# Side-chain substitutions in a minibinder against an Hsp90 ATPase activator homologue

The target is an Actinomycetes protein annotated as containing an activator of Hsp90 ATPase homologue 1/2-like C-terminal domain. The sequence used may be just one domain of it.

Target: MLGSLRAEDGRGVVRLEDRVRAAPDDVWSALTSRDRLAVWLGEVDGDLREGGELRARFVATGWEGVVRVRECRPGERLVVETSTPDQPDGRFEISLDVEGECTHLVVEDHGVPLDQVAAYAAGDQVHVEDLVSHLGGGERCDARARFEVLHPLYQRLGLLG

Starting minibinder, 86 residues: SPRPSFAELLAGFRGEFEEFLERFAEENGRFEGEDADSKISLAILDYLEEKVKDKRLLRALFEVIADDPKEVLREVKAIVRKLGLA

Folding the sequences together gives this model.
Amino acid sequence: MLGSLRAEDGRGVVRLEDRVRAAPDDVWSALTSRDRLAVWLGEVDGDLREGGELRARFVATGWEGVVRVRECRPGERLVVETSTPDQPDGRFEISLDVEGECTHLVVEDHGVPLDQVAAYAAGDQVHVEDLVSHLGGGERCDARARFEVLHPLYQRLGLLG
Amino acid sequence: SPRPSFAELLAGFRGEFEEFLERFAEENGRFEGEDADSKISLAILDYLEEKVKDKRLLRALFEVIADDPKEVLREVKAIVRKLGLA
Repeated sequence: MLGSLRAEDGRGVVRLEDRVRAAPDDVWSALTSRDRLAVWLGEVDGDLREGGELRARFVATGWEGVVRVRECRPGERLVVETSTPDQPDGRFEISLDVEGECTHLVVEDHGVPLDQVAAYAAGDQVHVEDLVSHLGGGERCDARARFEVLHPLYQRLGLLG
Repeated sequence: SPRPSFAELLAGFRGEFEEFLERFAEENGRFEGEDADSKISLAILDYLEEKVKDKRLLRALFEVIADDPKEVLREVKAIVRKLGLA
């Protein structure tokens, strides 16, 4: 898997796709269950329902911030806005679709500063790869080592797509 | 279906890639010692950025590196050893 990068309204967008051998309900559970999130992504505290607000701390990348749930359609779509004290607000859009025995997973990270898009893409990919591993019964990767492989690739890709 | 390997994607450019590796080694030193893997990785990325103009091919090569960087490194190490640059 390698993501695509584009510009939209002066900001970067990171798009990651995978076809996962897991049912949409299992993928959804991994994205929205506090106990499962703690295994592959990090700690969340607060309300995961639409209109809810939660605090999150991601283990792999060290990101901390506030997450606001803007759209939540179980098994289908999750849209969240993210806030940190020192960065512009962001938005993650996650879509699930049944494709035979697979779930087509699409993750988009919007509002990315253009000068940081390669770093965001590498970090986003580490998280998505950890999600896919978790769904297959595996463990998180060595996030630093994985980031060091991915980041230079995204730097050279740039907005090539 | 299995994905093409790094070497398979570059099959039509193998000679050009080998010449690039030779020139890289002349300028930056041989691919040996504790820095060998880093030098090989840099040489791969520099070659792709400088010489591969087809965006679809470039994207495919980066995907293979992202999917299995250790295997790509192993493939290029074999080339480097055959060329006598390690």

The site has two parts: the target's N-terminus, M1 to G3, and a helical stretch near its C-terminus that presents R146, V149, L153, R156 and L157. Helix 3 of the binder touches both, while helix 2 meets target R156 and helix 4 reaches target V149.

All the structures and binding changes here come from computation, and none has been measured. Each design is made from, and compared with, the best one so far, which I call the working design.

## L48I

Binder L48 sits in helix 2 and has no stable contact with the target. Here's what L48I does to this binder: it raises predicted affinity, so the substitution is carried forward.

I48 doesn't engage the target either. Moving the side-chain branch closer to the backbone may adjust the binder's own packing, but the contacts don't explain the gain.

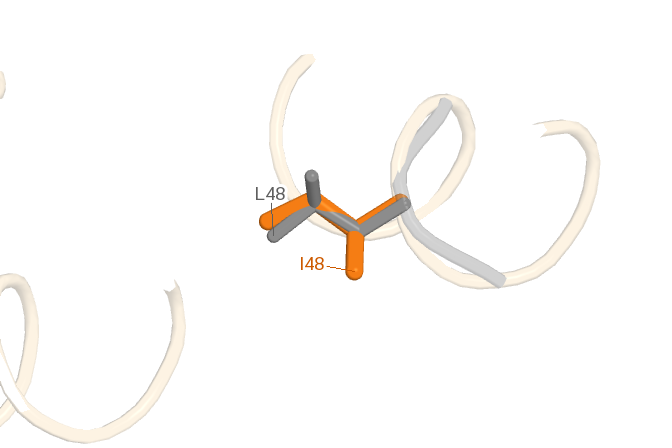
L48I, with the old side chain gray and the new one orange; target residues, blue in these close-ups, are too distant to appear here. These views use one predicted model apiece and draw its polar contacts as dashes; the text goes by what most predictions agree on, which may be fewer bonds.

## Y47F

Next door, binder Y47 also lacks a consistent target partner. The Y47F variant, modelled in complex with the target, is seemingly a stronger binder and becomes the working design.

F47 keeps the ring, drops the hydroxyl and picks up no lasting contact, so any benefit is presumably indirect.

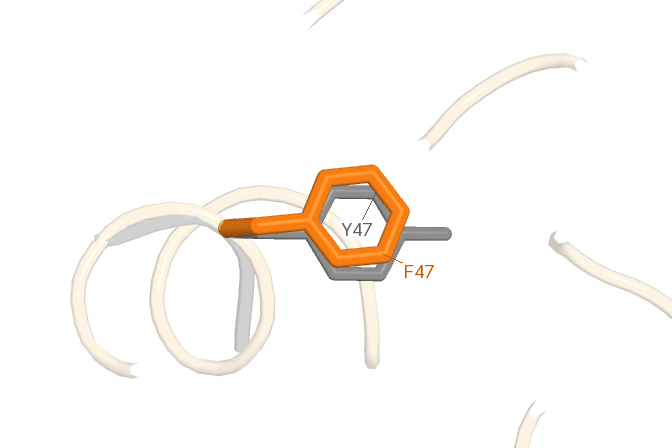
Y47F, with no target residue near enough to draw.

## F62W

Binder F62, in helix 3, rests against target L153, R156 and L157. Note that F62W is expected to weaken the complex greatly, so it is not kept.

W62 still touches L153 and R156 but loses L157. The larger indole probably cannot settle against all three residues as the phenyl ring does.

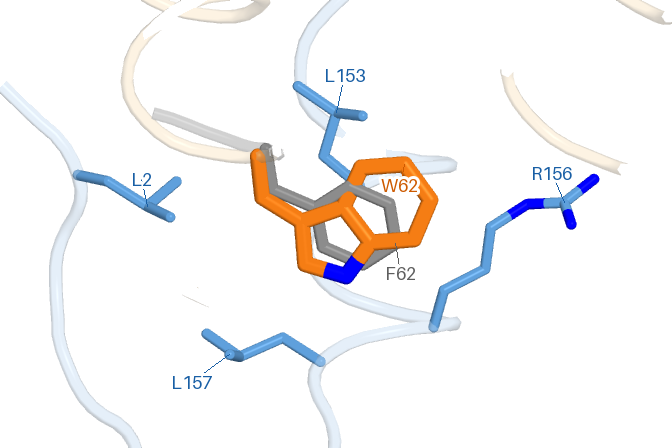
F62W beside target L2, L153, R156 and L157.

## F62L

F62L puts an aliphatic side chain in place of that same ring against target L153, R156 and L157. The predicted interface is likely better than the working design's, and L62 is adopted.

Leucine retains all three contacts, and binder R59 now also lies against target L157. A reasonable inference is that the smaller side chain covers this hydrophobic patch while leaving room for its neighbour.

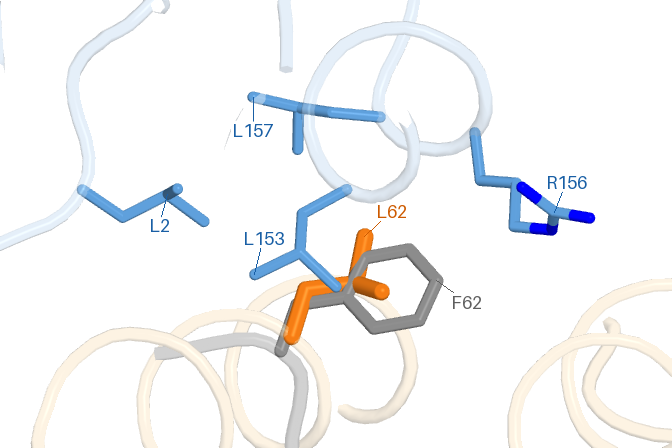
F62L beside target L2, L153, R156 and L157.

## F13Y

Binder F13, in helix 1, makes no regular contact with the target. Here's what F13Y does in the prediction: it leaves affinity about the same. The working design keeps F13.

The added hydroxyl finds no target partner, which fits a position away from the interface.

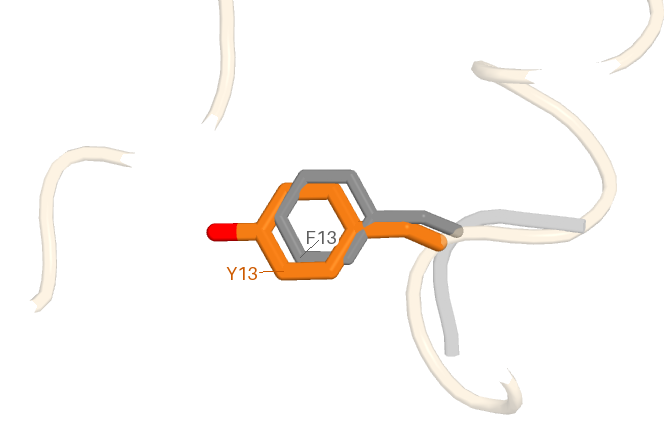
F13Y, with no target residue within drawing range.

## R23K

Binder R23 is another helix 1 residue that stays off the target. Modelled in the complex, the R23K variant seems no different as a binder and is not carried forward.

K23 preserves the positive charge and likewise stays off the target, so there is little reason for binding to respond.

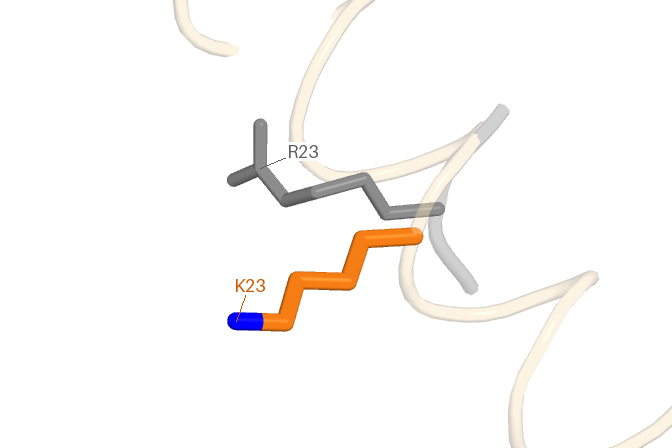
R23K, too far from the target for any of its residues to be shown.

## E63F

Binder E63, in helix 3, leans on target L2. E63F is expected to leave the strength of the complex essentially unchanged, and E63 stays.

F63 touches target M1 as well as L2, but binder D67 loses its hydrogen bond to the M1 backbone. The extra packing and the lost bond may roughly cancel.

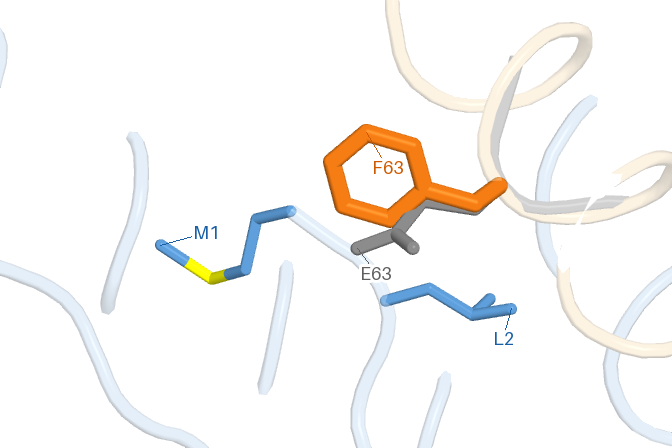
E63F next to target M1 and L2.

## E63V

E63V swaps the same glutamate, against target L2, for a short, branched hydrophobe. The computed interface is likely on a par with the working design's, so this substitution is left out.

V63 maintains the L2 contact. Since glutamate, phenylalanine and valine fare alike, that contact seems to need neither a charge nor a particular size.

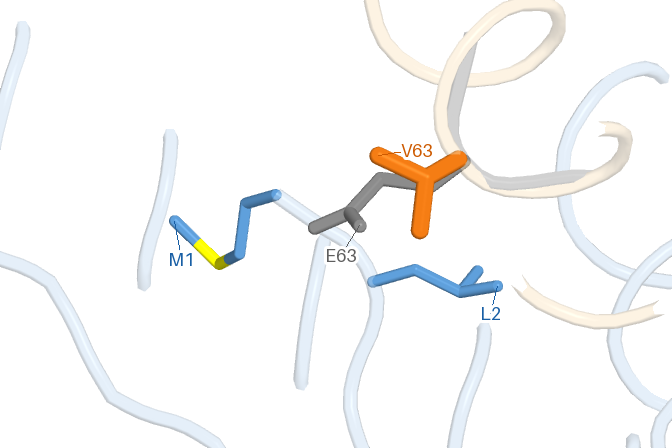
E63V next to target M1 and L2.

## L45R

Binder L45, in helix 2, lies against target R156. Here's what L45R does: it sharply lowers predicted affinity, and it is discarded.

The variant has no reliable placement on the target, so there are no new contacts to read. Losing leucine's nonpolar fit is a plausible cause, perhaps compounded by putting a positive charge beside R156.

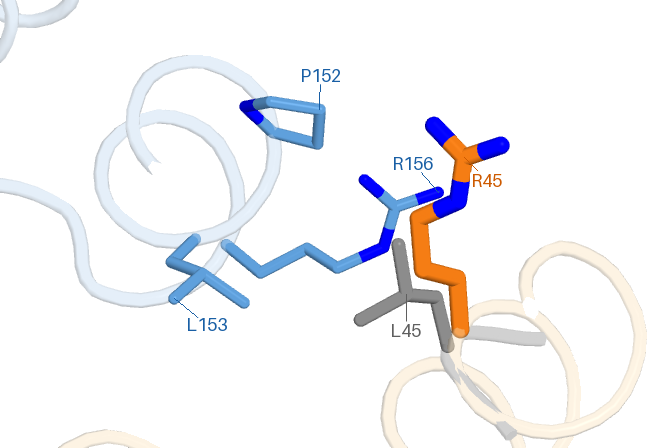
L45R laid onto the working design's pose, with target P152, L153 and R156.

## A66E

Binder A66, in helix 3, makes a backbone hydrogen bond with target R146. The modelled A66E variant is seemingly a weaker binder, so alanine stays.

The binder takes a different pose, in which E66 forms a salt bridge with target R156 and packs against R156 and L159. Glutamate probably doesn't fit where alanine sits, and the new ion pair apparently fails to make up for leaving the original arrangement.

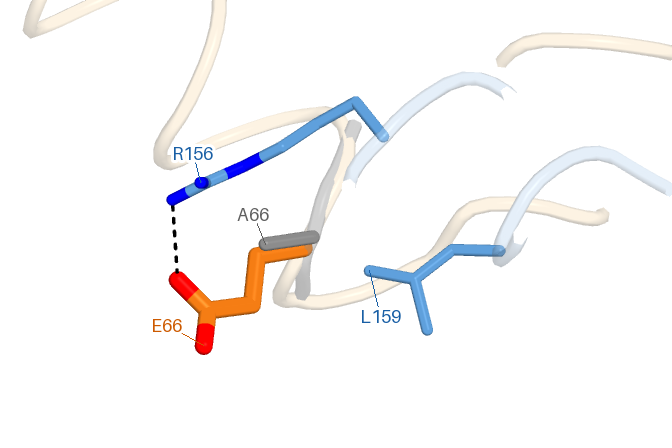
A66E with target R156 and L159, the old binder laid onto the new pose.

## L62Y

Binder L62 contacts target L153, R156 and L157, and L62Y returns a ring to that spot. Note that this is expected to weaken the complex; the working design retains leucine.

Y62 reaches the same three residues, but binder R59 no longer packs against L157. That contact is also absent with phenylalanine at 62, which suggests that a ring here crowds the arginine.

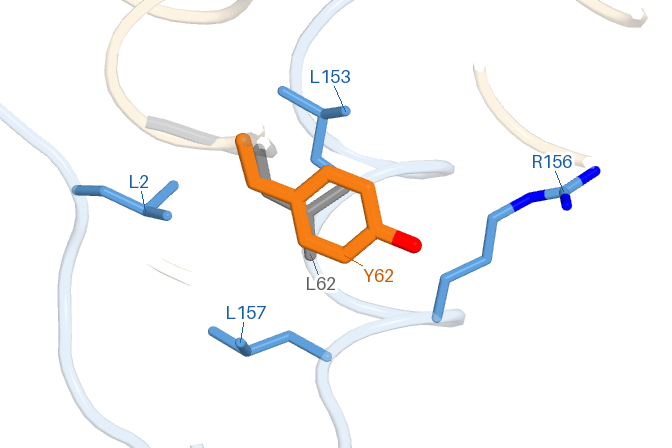
L62Y among target L2, L153, R156 and L157.

## A66D

A66D places a shorter acid at the binder position whose backbone bonds to target R146. The predicted interface is likely far worse than the working design's, and the substitution is dropped.

Again the pose changes, with D66 forming a salt bridge to target R156. Both acids may be too large or too polar for the original site. Aspartate is also a poorer helix former than glutamate, which could explain its heavier penalty.

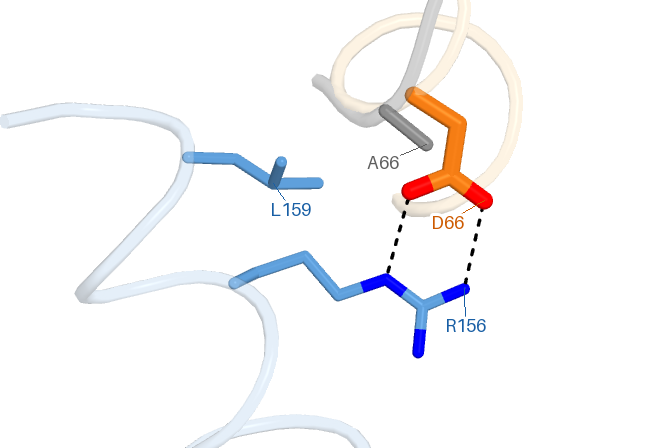
A66D with target R156 and L159, the old binder superimposed on the new pose.

## L45M

L45M replaces the binder leucine lying against target R156 with an unbranched hydrophobe. Here's what that does to predicted affinity: it lowers it substantially. L45 stays.

No dependable pose emerges. Methionine is uncharged, so repulsion cannot account for both results at this position. More likely, leucine's compact, branched shape matters, and neither of the longer, more flexible side chains reproduces it.

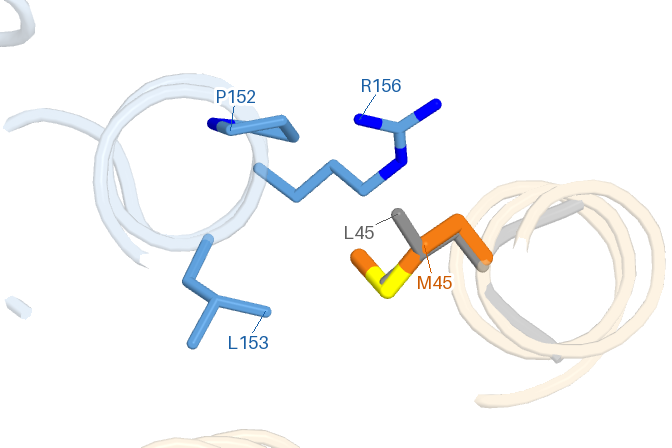
L45M laid onto the working design's pose, near target P152, L153 and R156.

## A66F

A66F adds a phenyl ring to binder A66, the backbone partner of target R146. Modelled with the target, this variant appears to be a much weaker binder and is set aside.

Its position on the target is uncertain. With two acids and an aromatic all disfavoured, the simplest reading is that position 66 has room for very little side chain.

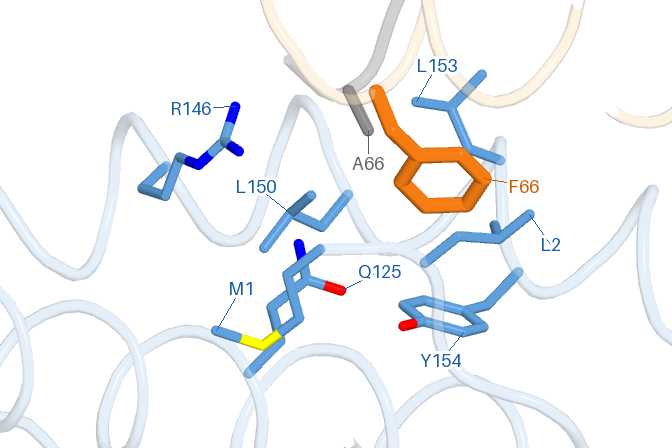
A66F with target M1, L2, Q125, R146, L150, L153 and Y154.

## R59M

Binder R59, in helix 3, hydrogen-bonds to the backbone of target L2 and G3 and rests on L157. R59M is expected to weaken the complex severely, so it is not taken up.

The variant cannot be placed with confidence. Methionine can mimic arginine's aliphatic stem but lacks its hydrogen-bond donors, so the likely loss is the hold on the target's N-terminal backbone.

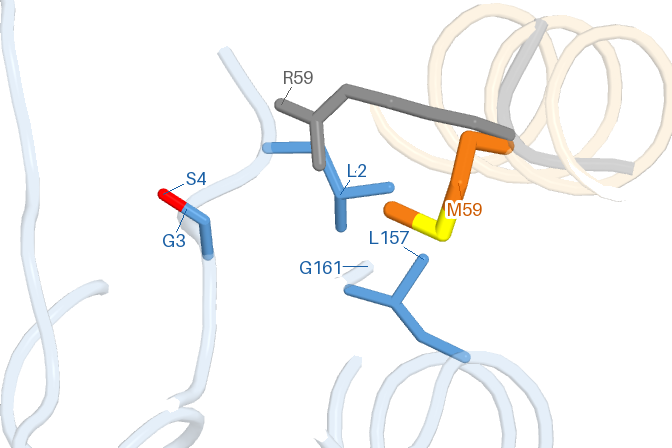
R59M laid onto the working design's pose, with target L2, G3, S4, L157 and G161.

## L42A

Binder L42, in helix 2, has no persistent target contact. With L42A, the computed interface is likely better than the working design's, and the substitution is carried forward.

A42 makes no such contact either, so direct interactions don't account for the result. Trimming the side chain might let the binder's helices settle differently.

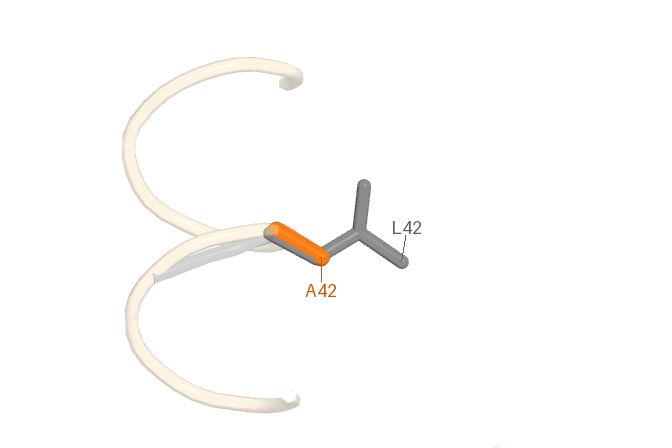
L42A, with no target residue close enough to include.

## P69I

Binder P69, in helix 4, sits against target V149. Here's what P69I does: it keeps predicted affinity roughly where it is, and proline remains.

I69 touches V149 too. Nonpolar contact seems sufficient here, with no special need for proline's ring.

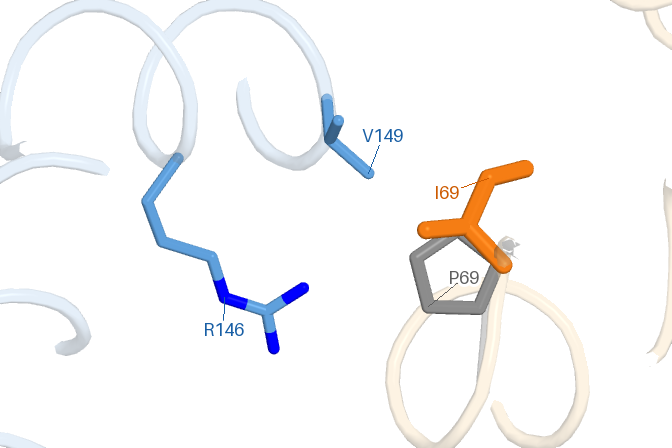
P69I near target R146 and V149.

## R59L

In the current working design, binder R59 bonds to the backbone of target L2 and G3 and packs against both L2 and L157. The R59L variant, modelled in the complex, is seemingly a far weaker binder, so arginine is retained.

As with methionine, no trustworthy pose results. Two hydrophobic replacements faring so poorly suggests that packing alone cannot stand in for the guanidinium's hydrogen bonds.

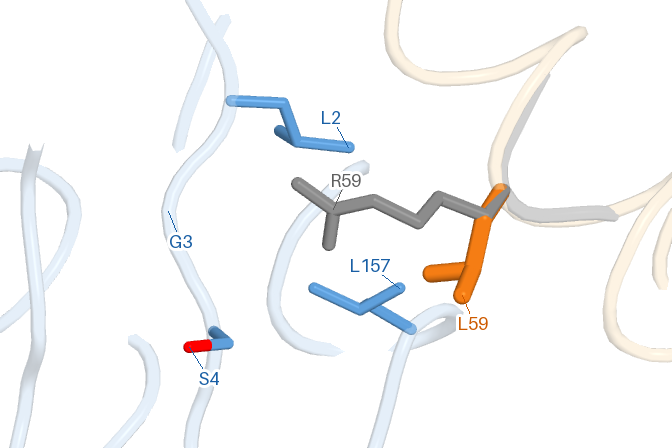
R59L laid onto the working design's pose, with target L2, G3, S4 and L157.

## The resulting design and what this target wants

The best of the series is L42A/Y47F/L48I/F62L, which is predicted to bind far better than the starting design and has a confidently modelled interface.

Final sequence: SPRPSFAELLAGFRGEFEEFLERFAEENGRFEGEDADSKISAAILDFIEEKVKDKRLLRALLEVIADDPKEVLREVKAIVRKLGLA

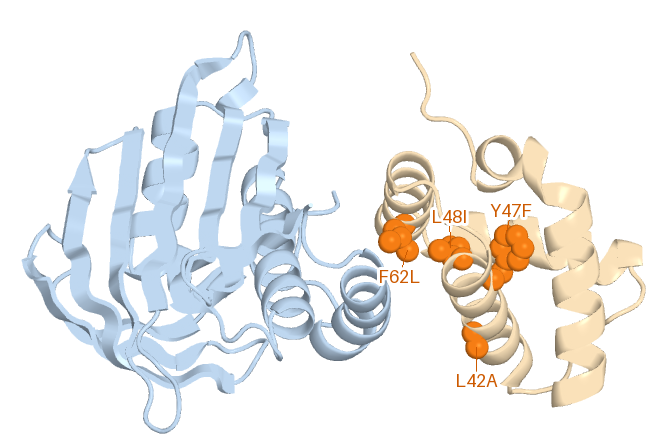
The whole final complex, with the target pale blue, the binder pale orange and the L42A/Y47F/L48I/F62L side chains as orange spheres.

The predictions favor an interface carried by binder positions 45, 59, 62 and 66. Position 59 wants arginine, which links the two parts of the site by bonding to the backbone of target L2 and G3 while packing against L2 and L157. Position 62 does best with leucine against target L153, R156 and L157. Position 45 also wants leucine, against target R156, and position 66 wants a small alanine where the backbone meets target R146.

Around these, binder E49 forms a salt bridge with target R156, I65 touches target L153, and D67 bonds to the backbone of target M1. None of the three is varied, so their importance is untested. Binder positions 63 and 69 accept the hydrophobic replacements tried without benefiting from them. Away from the contact surface, A42, F47 and I48 in helix 2 each improve predicted binding, so residues that never steadily touch the target deserve attention too.

On the binder, the predictions argue against aromatic rings at 62, acidic or bulky residues at 66, long flexible side chains at 45, and hydrophobic stand-ins for R59.